User: The surface this nanobody covers is a patch of strands and surrounding loops, mixing aromatic and charged side chains, on a DUF2141 domain-containing protein from Alphaproteobacteria.

Target: MPPARADTLVVTVRDIRSSEGDIRIALYNSADNFLVDGRTAATQSLSAQEGAVTFVFANLRPGIYAAAAFHDENRSGDFDTNFIGLPREGYGFSNGARALLGPPAFEDASVELVRSSAETDLPMNY

Starting binder: QVQLVESGGGLVQAGGSLRLSCAASGSIRSILTMGWYRQAPGKQRELVAAISRDGEIVYADSVKGRFTLSRDNAKNTVYLQMNSLKPEDTAVYYCNVLSYLTYWGQGTQVTVSS

The two are predicted to dock like this:
Amino acid sequence: MPPARADTLVVTVRDIRSSEGDIRIALYNSADNFLVDGRTAATQSLSAQEGAVTFVFANLRPGIYAAAAFHDENRSGDFDTNFIGLPREGYGFSNGARALLGPPAFEDASVELVRSSAETDLPMNY
Amino acid sequence: QVQLVESGGGLVQAGGSLRLSCAASGSIRSILTMGWYRQAPGKQRELVAAISRDGEIVYADSVKGRFTLSRDNAKNTVYLQMNSLKPEDTAVYYCNVLSYLTYWGQGTQVTVSS
């Protein structure tokens, strides 16, 4: 029988520098889908709070997940093709995976959801 | 939607030079990294060079000292200067941009004849 969709993943986004704007988060359920447009397993958005914001993703199938988040402080509608002058938005990945020299590996950001619930941290980097 | 425009590939004799460019445009948010990967027939795609938003640059060992990555922040463009080219550098070169999502260019062919 396929696994039931009853599991819960809790992601705590930490090190948020300001309460401006929103924290936007996406879950991915495989390496092939990781950070690919349109391939999320789930998404949420909450108002930012300086320090930390907690996201609860209910009704998930058991499996391996990775999360990516960014802090949309108030620049979401104004896209600029210029690196210079763009504000540095906060970003982060579950387990503290870093995008230092390219996309992080799904495995470095992954969390196993096998016992009805799991928790992971997602530290923000500015 | 981010669009990547790659240019600068082609056919060159061993020892020659080429300069690749990749310009990112569209709905660009904060860019985290930009760089170049390559894929030769029958091989897996491999990193060639990348630069972070902090300006840190990495090169594959096989290209160190021969390839130089640079960035024009005003134009969201990265350049790969490829000097002292060898036949083993023959591959399709792909631009990669990591912003909030991962984006790939369509690829540009580089062919180095002996």

How do they fit together?

Reply: All structures and binding outcomes here are computed predictions, not measurements. Numbering is sequential along each chain, with no antibody scheme.

In CDR1, binder R29 forms salt bridges with target D72 and E89. In CDR2, binder R53 and D54 meet target R88. CDR3 lies against target L35, D37, F70 and P103, while framework and CDR1 residues surround target F83. Each variant is compared with the parent sequence, meaning the best design so far.

User: Quick check on G26→Q, S27→W and I31→F: gain, loss, or wash?

Reply: A predicted loss. These CDR1 changes all add bulk. Binder I31 rests against target F83, whereas F31 only grazes target T81, and positions 26 and 27 lose their faint contacts. The binder shifts and its R29 loses its salt bridges, suggesting that the enlarged loop fits poorly.

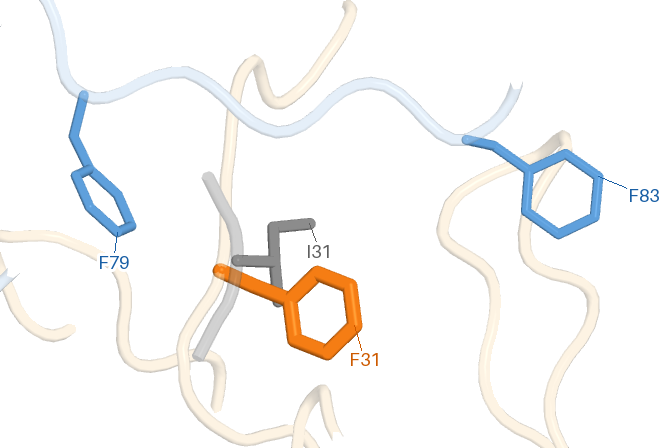
I31→F near target F79 and F83, with the old side chain gray, the new one orange and target residues blue. Dashes in these pictures mark polar contacts in a single prediction; the discussion ignores those that don't recur across predictions.

User: Should the variant with E56→I, L98→F and Y100→R be considered a downgrade?

Reply: No, essentially a lateral move in the predictions. In CDR3, F98 keeps the leucine's contact with target P103 and adds target L35, F93, A99 and P104. Binder R100 stays against target F70 and pairs with target E89. Position 56 in CDR2 makes no lasting contact either way. The contacts don't explain the lack of gain.

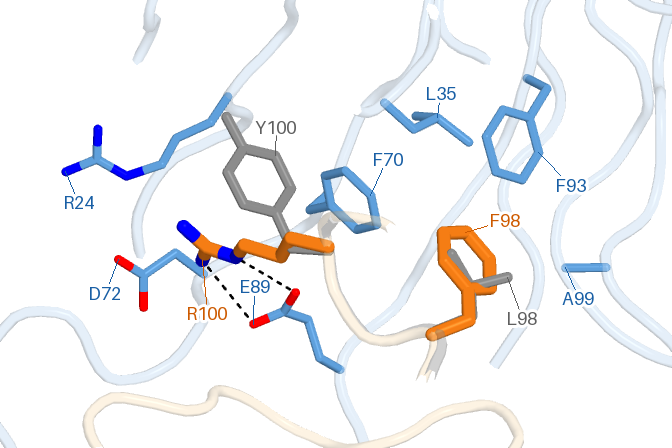
L98→F and Y100→R with target L35, F70, E89 and F93.

User: Is R53→W with E56→Y expected to enhance or reduce affinity?

Reply: It is expected to reduce it sharply. Binder R53 lies against target R88 and Y91 and hydrogen-bonds to the backbone of target E89 and N125. With both CDR2 changes, no reliable binding arrangement emerges. Losing the arginine is the likelier cause, since binder E56 has no stable contact to lose.

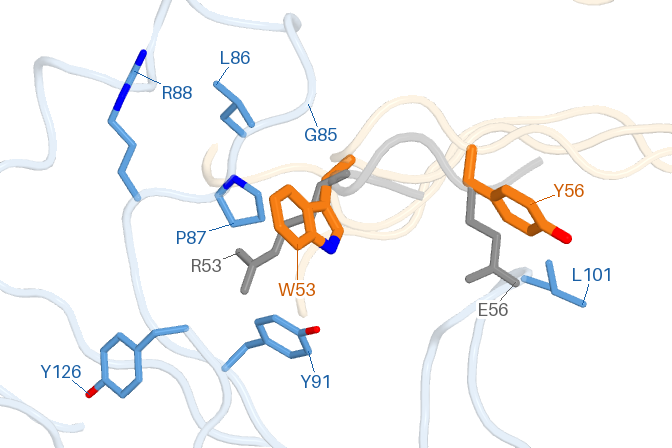
R53→W and E56→Y with target P87, R88 and Y91.

User: T33→Y, R53→Y and L101→T: gain, loss, or wash?

Reply: A large predicted loss. Every CDR is altered at a contact: binder T33 meets target G102, binder R53 meets target R88 and Y91, and binder L101 meets target L35 and D37. The variant cannot be placed with confidence, and no single change can be blamed.

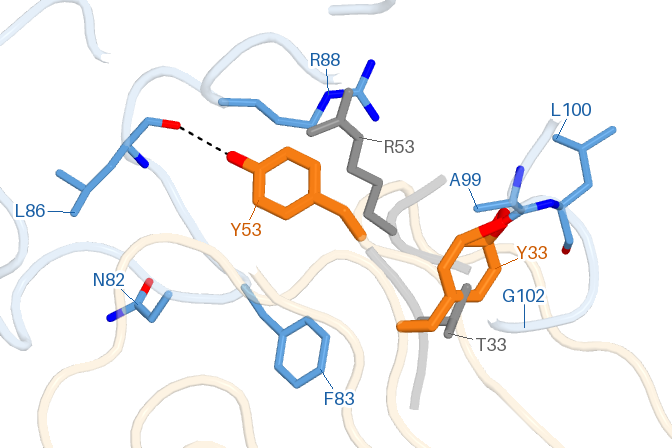
R53→Y and T33→Y with target F83, R88 and G102.

User: Does Y100→R alone count as a downgrade from the parent sequence?

Reply: No, a predicted upgrade, and it is carried forward. Like the tyrosine, this CDR3 arginine leans on target F70, but it adds salt bridges to target D72 and E89. Pairing with that acidic patch apparently outweighs both the nearby positive charge of target R24 and binder R29 leaving target F70.

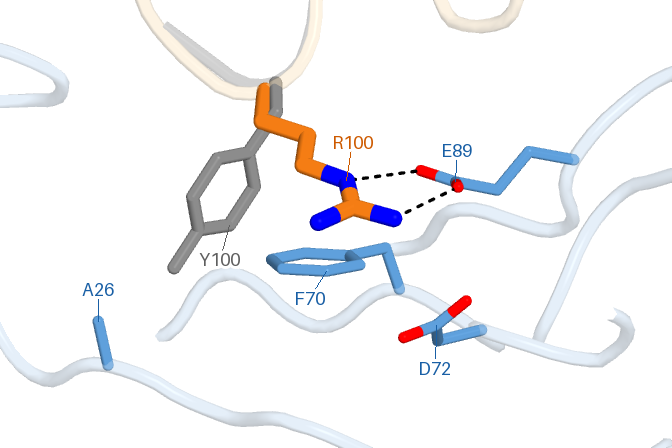
Y100→R with target F70, D72 and E89.

User: Are R29→H, L32→I and S52→T expected to enhance or reduce affinity?

Reply: They are expected to do neither. Binder R29 only skims the target in this parent, while H29 hydrogen-bonds to target E89 and touches target L86. Binder I32 keeps the contact with target Y91, and position 52 stays marginal. The binder shifts and loses some framework contact with target F83 and I84, perhaps cancelling what CDR1 gains.

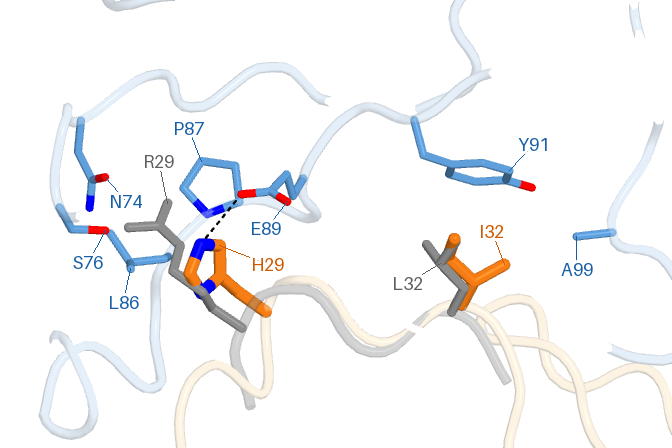
R29→H and L32→I with target L86, E89 and Y91.

User: Quick check on R29→H, T33→A and R100→Q: gain, loss, or wash?

Reply: A large computed loss. Binder Q100 still meets target F70 but, being neutral, forms no salt bridges with target D72 and E89. Binder A33 keeps target L101 but loses target G102. Binder H29 gains a hydrogen bond to target E89, which seems a poor replacement for the charge pairing.

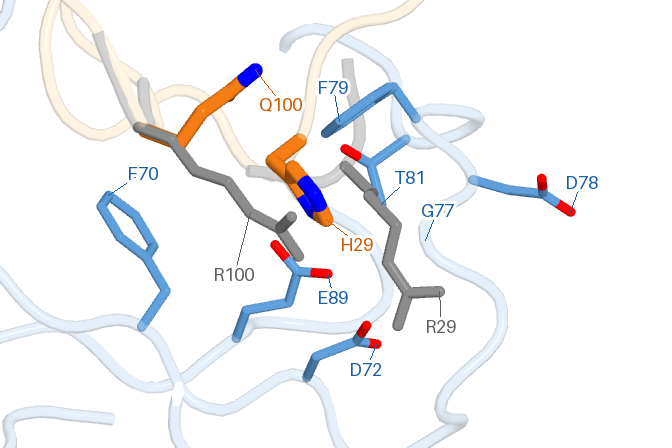
R29→H and R100→Q with target F70, D72 and E89.

User: Would I28→V with L98→W be a downgrade?

Reply: Yes, a steep predicted downgrade. Binder W98 reaches beyond target P103 to Y91, F93 and G102, and position 28 in CDR1 stays peripheral. However, binder R100 loses its bridge to target D72, and binder T33 leaves target G102. Those losses may contribute, though they hardly explain so large a drop.

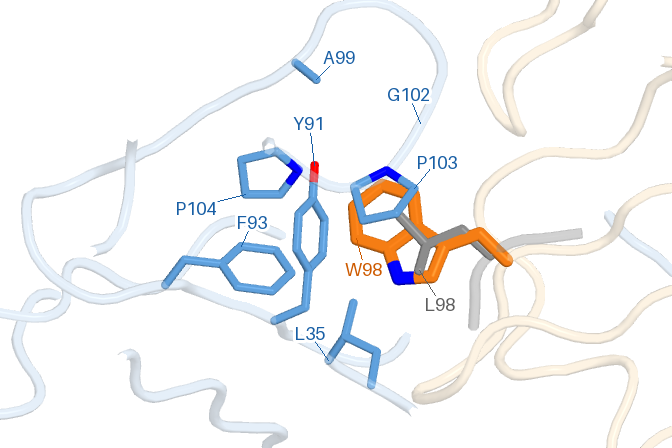
L98→W with target Y91, F93, G102 and P103.

User: Is V58→G with L98→W expected to enhance or reduce affinity?

Reply: It is expected to enhance it, and both changes join the parent sequence. The tryptophan again spreads from target P103 across Y91, F93 and G102, a surface suited to a broad ring, and this time binder R100 keeps its bridges. In CDR2, glycine gives up most of the valine's contact with target L101. Tryptophan's value appears to depend on the accompanying change, so neither earns the credit alone.

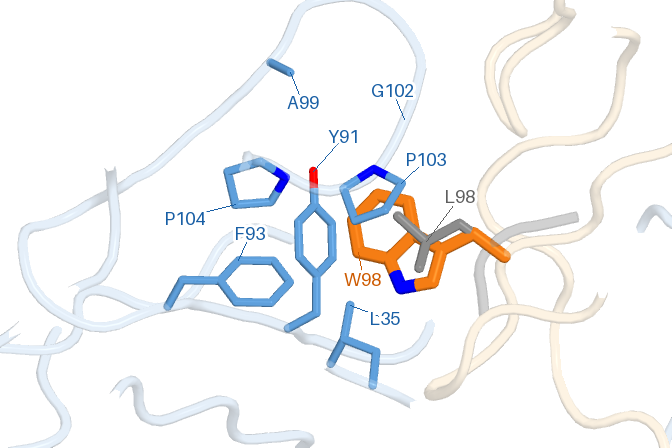
L98→W amid target L35, Y91, F93 and P103.

User: I28→V, I31→V and W98→R: gain, loss, or wash?

Reply: A heavy predicted loss, with no dependable model of the complex. Arginine would put a charge where binder W98 covers target Y91, F93 and P103, and valine shortens binder I31, which touches target F83. Either could undermine the nonpolar fit, and I28→V may also contribute.

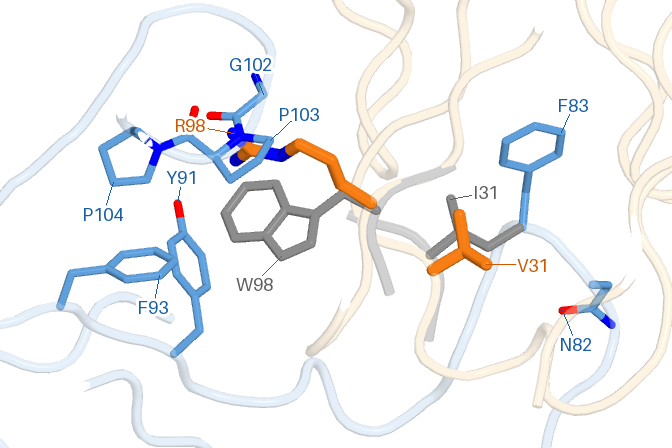
W98→R and I31→V laid onto the parent's pose, with target F83, Y91 and F93.

User: Should W98→F with L101→E be considered a downgrade?

Reply: No, the modelled result is about level. Binder F98 keeps target F93 and P103, trading target Y91 and G102 for L35 and A99, so a smaller aromatic seems workable. Binder E101 retains the leucine's contacts with target L35 and D37, though it shares the aspartate's negative charge. The parent sequence stays.

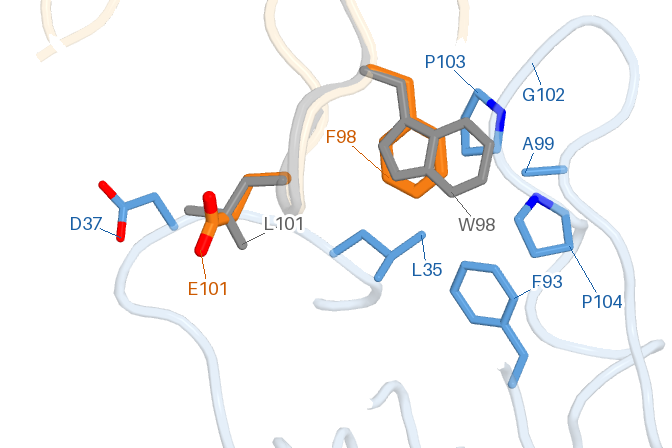
W98→F and L101→E with target L35, D37, F93 and P103.

User: Are L32→I, S52→T and T102→V expected to raise or lower affinity?

Reply: They are expected to raise it, and all three are kept. In CDR3, V102 gives up the threonine's side-chain hydrogen bond to target L35, preserves the backbone pairing there, and adds contact with target P103. Binder I32 still meets target Y91, and T52 remains marginal. Valine plausibly suits its leucine and proline neighbours, but it is not tested alone.

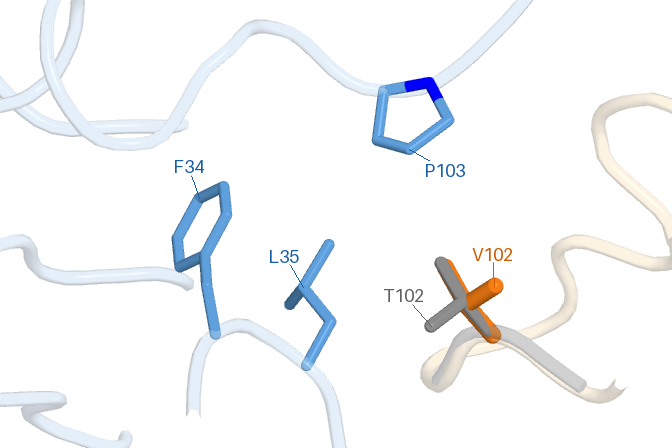
T102→V with target F34, L35 and P103.

User: Quick check on I28→Y: gain, loss, or wash?

Reply: A predicted wash, so it is not kept. The isoleucine only brushes target F79 and D80, whereas tyrosine settles against target T81, and binder S30 picks up target L86. Extra contact at this edge of CDR1 seems to bring little.

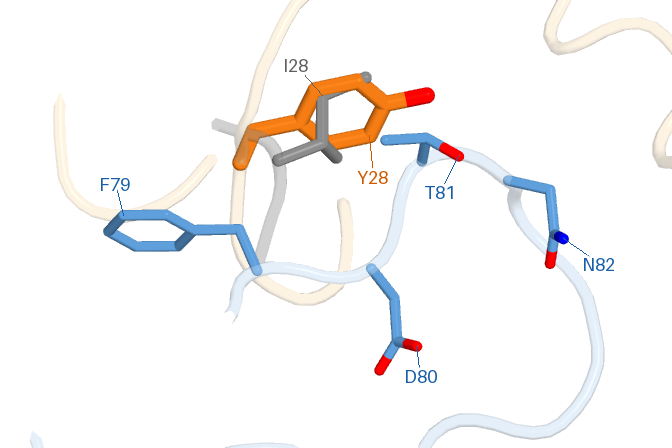
I28→Y with target F79, D80 and T81.

User: Is R53→S with G58→D a downgrade from the parent sequence?

Reply: Yes, a large one by prediction. The short serine loses the arginine's hold on target R88, Y91 and the E89 backbone, and binder R29 loses its bridge to target E89. Binder D58 brings a charge against nonpolar target L101, which glycine scarcely reaches. Both changes may hurt.

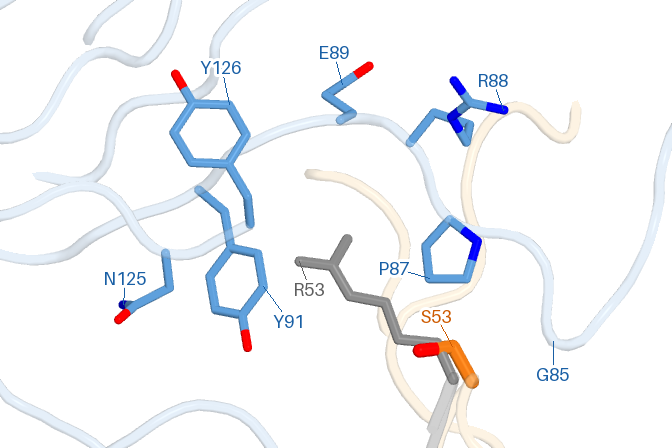
R53→S with target G85, R88, E89 and Y91.

User: Is I32→R with A50→G expected to enhance or reduce affinity?

Reply: It is expected to reduce it. Binder R32 keeps target Y91 and gains a salt bridge with target E89, but binder R53 loses its contacts with those same residues, suggesting that the arginines compete. Position 50 in CDR2 only grazes target L101 either way.

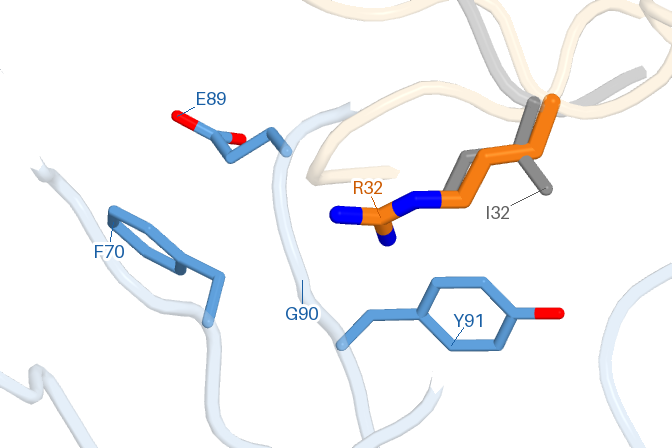
I32→R with target F70, E89 and Y91.

User: R53→Y and L101→E: gain, loss, or wash?

Reply: A computed loss. Binder Y53 keeps target R88 but loses target Y91 and the E89 backbone, and binder D54 no longer pairs with target R88. Binder E101 again sits by acidic target D37. Since that glutamate is tolerated alongside W98→F, the missing arginine is the stronger suspect.

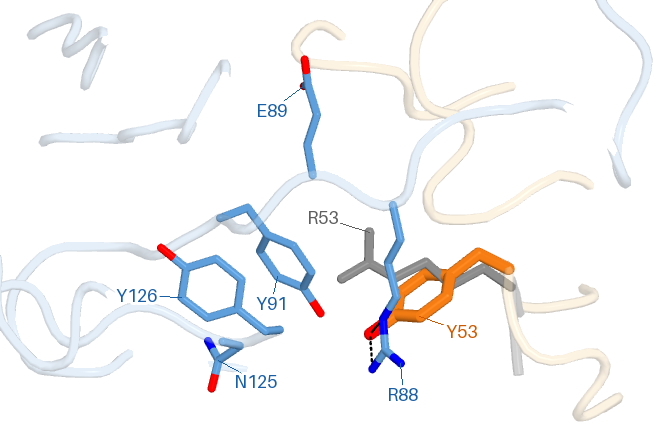
R53→Y with target R88, E89 and Y91.

User: Do T52→M, R100→L and V102→I amount to a downgrade?

Reply: Yes, a severe predicted downgrade. Binder L100 still touches target F70 but cannot pair with target D72 and E89, probably the main cost. Binder I102 keeps the valine's contacts. Binder M52 meets target L101 more fully than threonine does, while binder T33 loses target L101 and G102, and binder D54 loses its salt bridge.

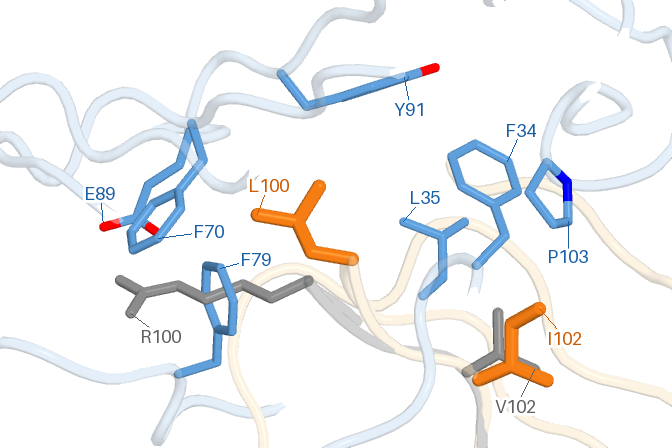
R100→L and V102→I with target L35, F70, E89 and P103.

User: Are S27→F, A50→L and W98→N expected to strengthen or weaken binding?

Reply: They are expected to weaken it greatly, and no trustworthy complex emerges. A small, polar asparagine is unlikely to cover target Y91, F93 and P103 as tryptophan does. The other changes add bulk beside target F79 and L101, so crowding is also possible.

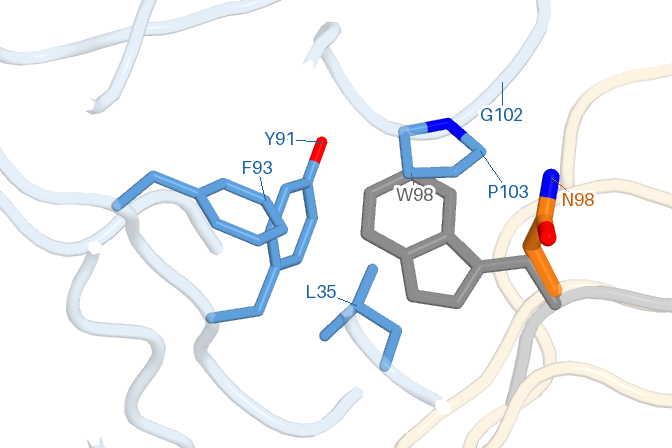
W98→N laid onto the parent's pose, with target Y91, F93 and P103.

User: Should G58→V, W98→L and R100→Y be considered a downgrade?

Reply: Yes, restoring these starting residues is a predicted downgrade. Binder V58 regains fuller contact with target L101, but binder L98 reaches only target P103. Binder Y100 keeps target F70 and swaps the salt bridges for a hydrogen bond to target E89. Less aromatic coverage and lost charge pairing probably both matter.

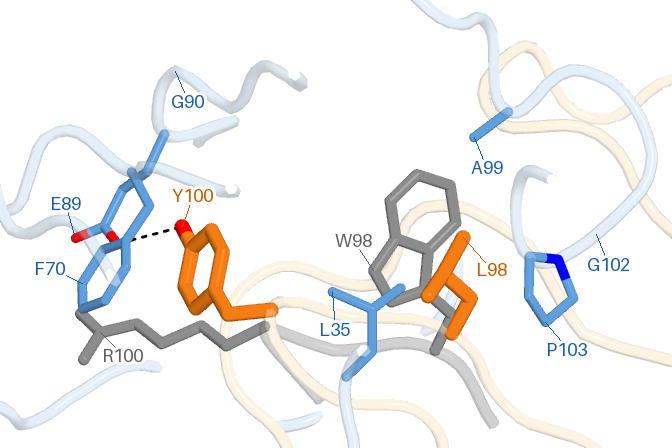
W98→L and R100→Y with target F70, E89 and P103.

User: Which design comes out best overall?

Reply: The one carrying L32→I, S52→T, V58→G, L98→W, Y100→R and T102→V. It is predicted to bind far better than the start, with a confidently modelled interface.

Final binder: QVQLVESGGGLVQAGGSLRLSCAASGSIRSIITMGWYRQAPGKQRELVAAITRDGEIGYADSVKGRFTLSRDNAKNTVYLQMNSLKPEDTAVYYCNVWSRLVYWGQGTQVTVSS

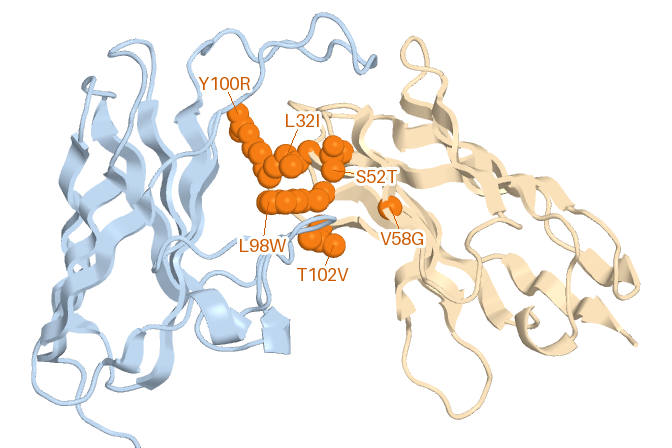
The whole final complex, with the target pale blue, the binder pale orange and side chains that differ from the start as orange spheres.

User: What does this target want from a binder?

Reply: The predictions favor arginine at binder position 100, lying along target F70 and pairing with target D72 and E89. It is the only improvement isolated as a single change. They also favor keeping binder R53 against target R88, Y91 and the E89 backbone. Every variant replacing it fares worse, though always with other changes present.

At binder position 98 they favor an aromatic ring over target F93 and P103: tryptophan in the company of G58, with phenylalanine a plausible alternative. Branched nonpolar residues appear to suit binder position 32 against target Y91, and position 102 against target L35 and P103. Binder I31, M34, R71, N73 and N76 hold the target's F83 loop through close packing and hydrogen bonds to its backbone.

The predictions disfavor combinations that remove the charge at binder position 100, put polar or charged residues at 98, add arginine at 32, or enlarge several CDR1 residues together. Extra contacts alone do not reliably improve predicted binding, especially when established ones are displaced.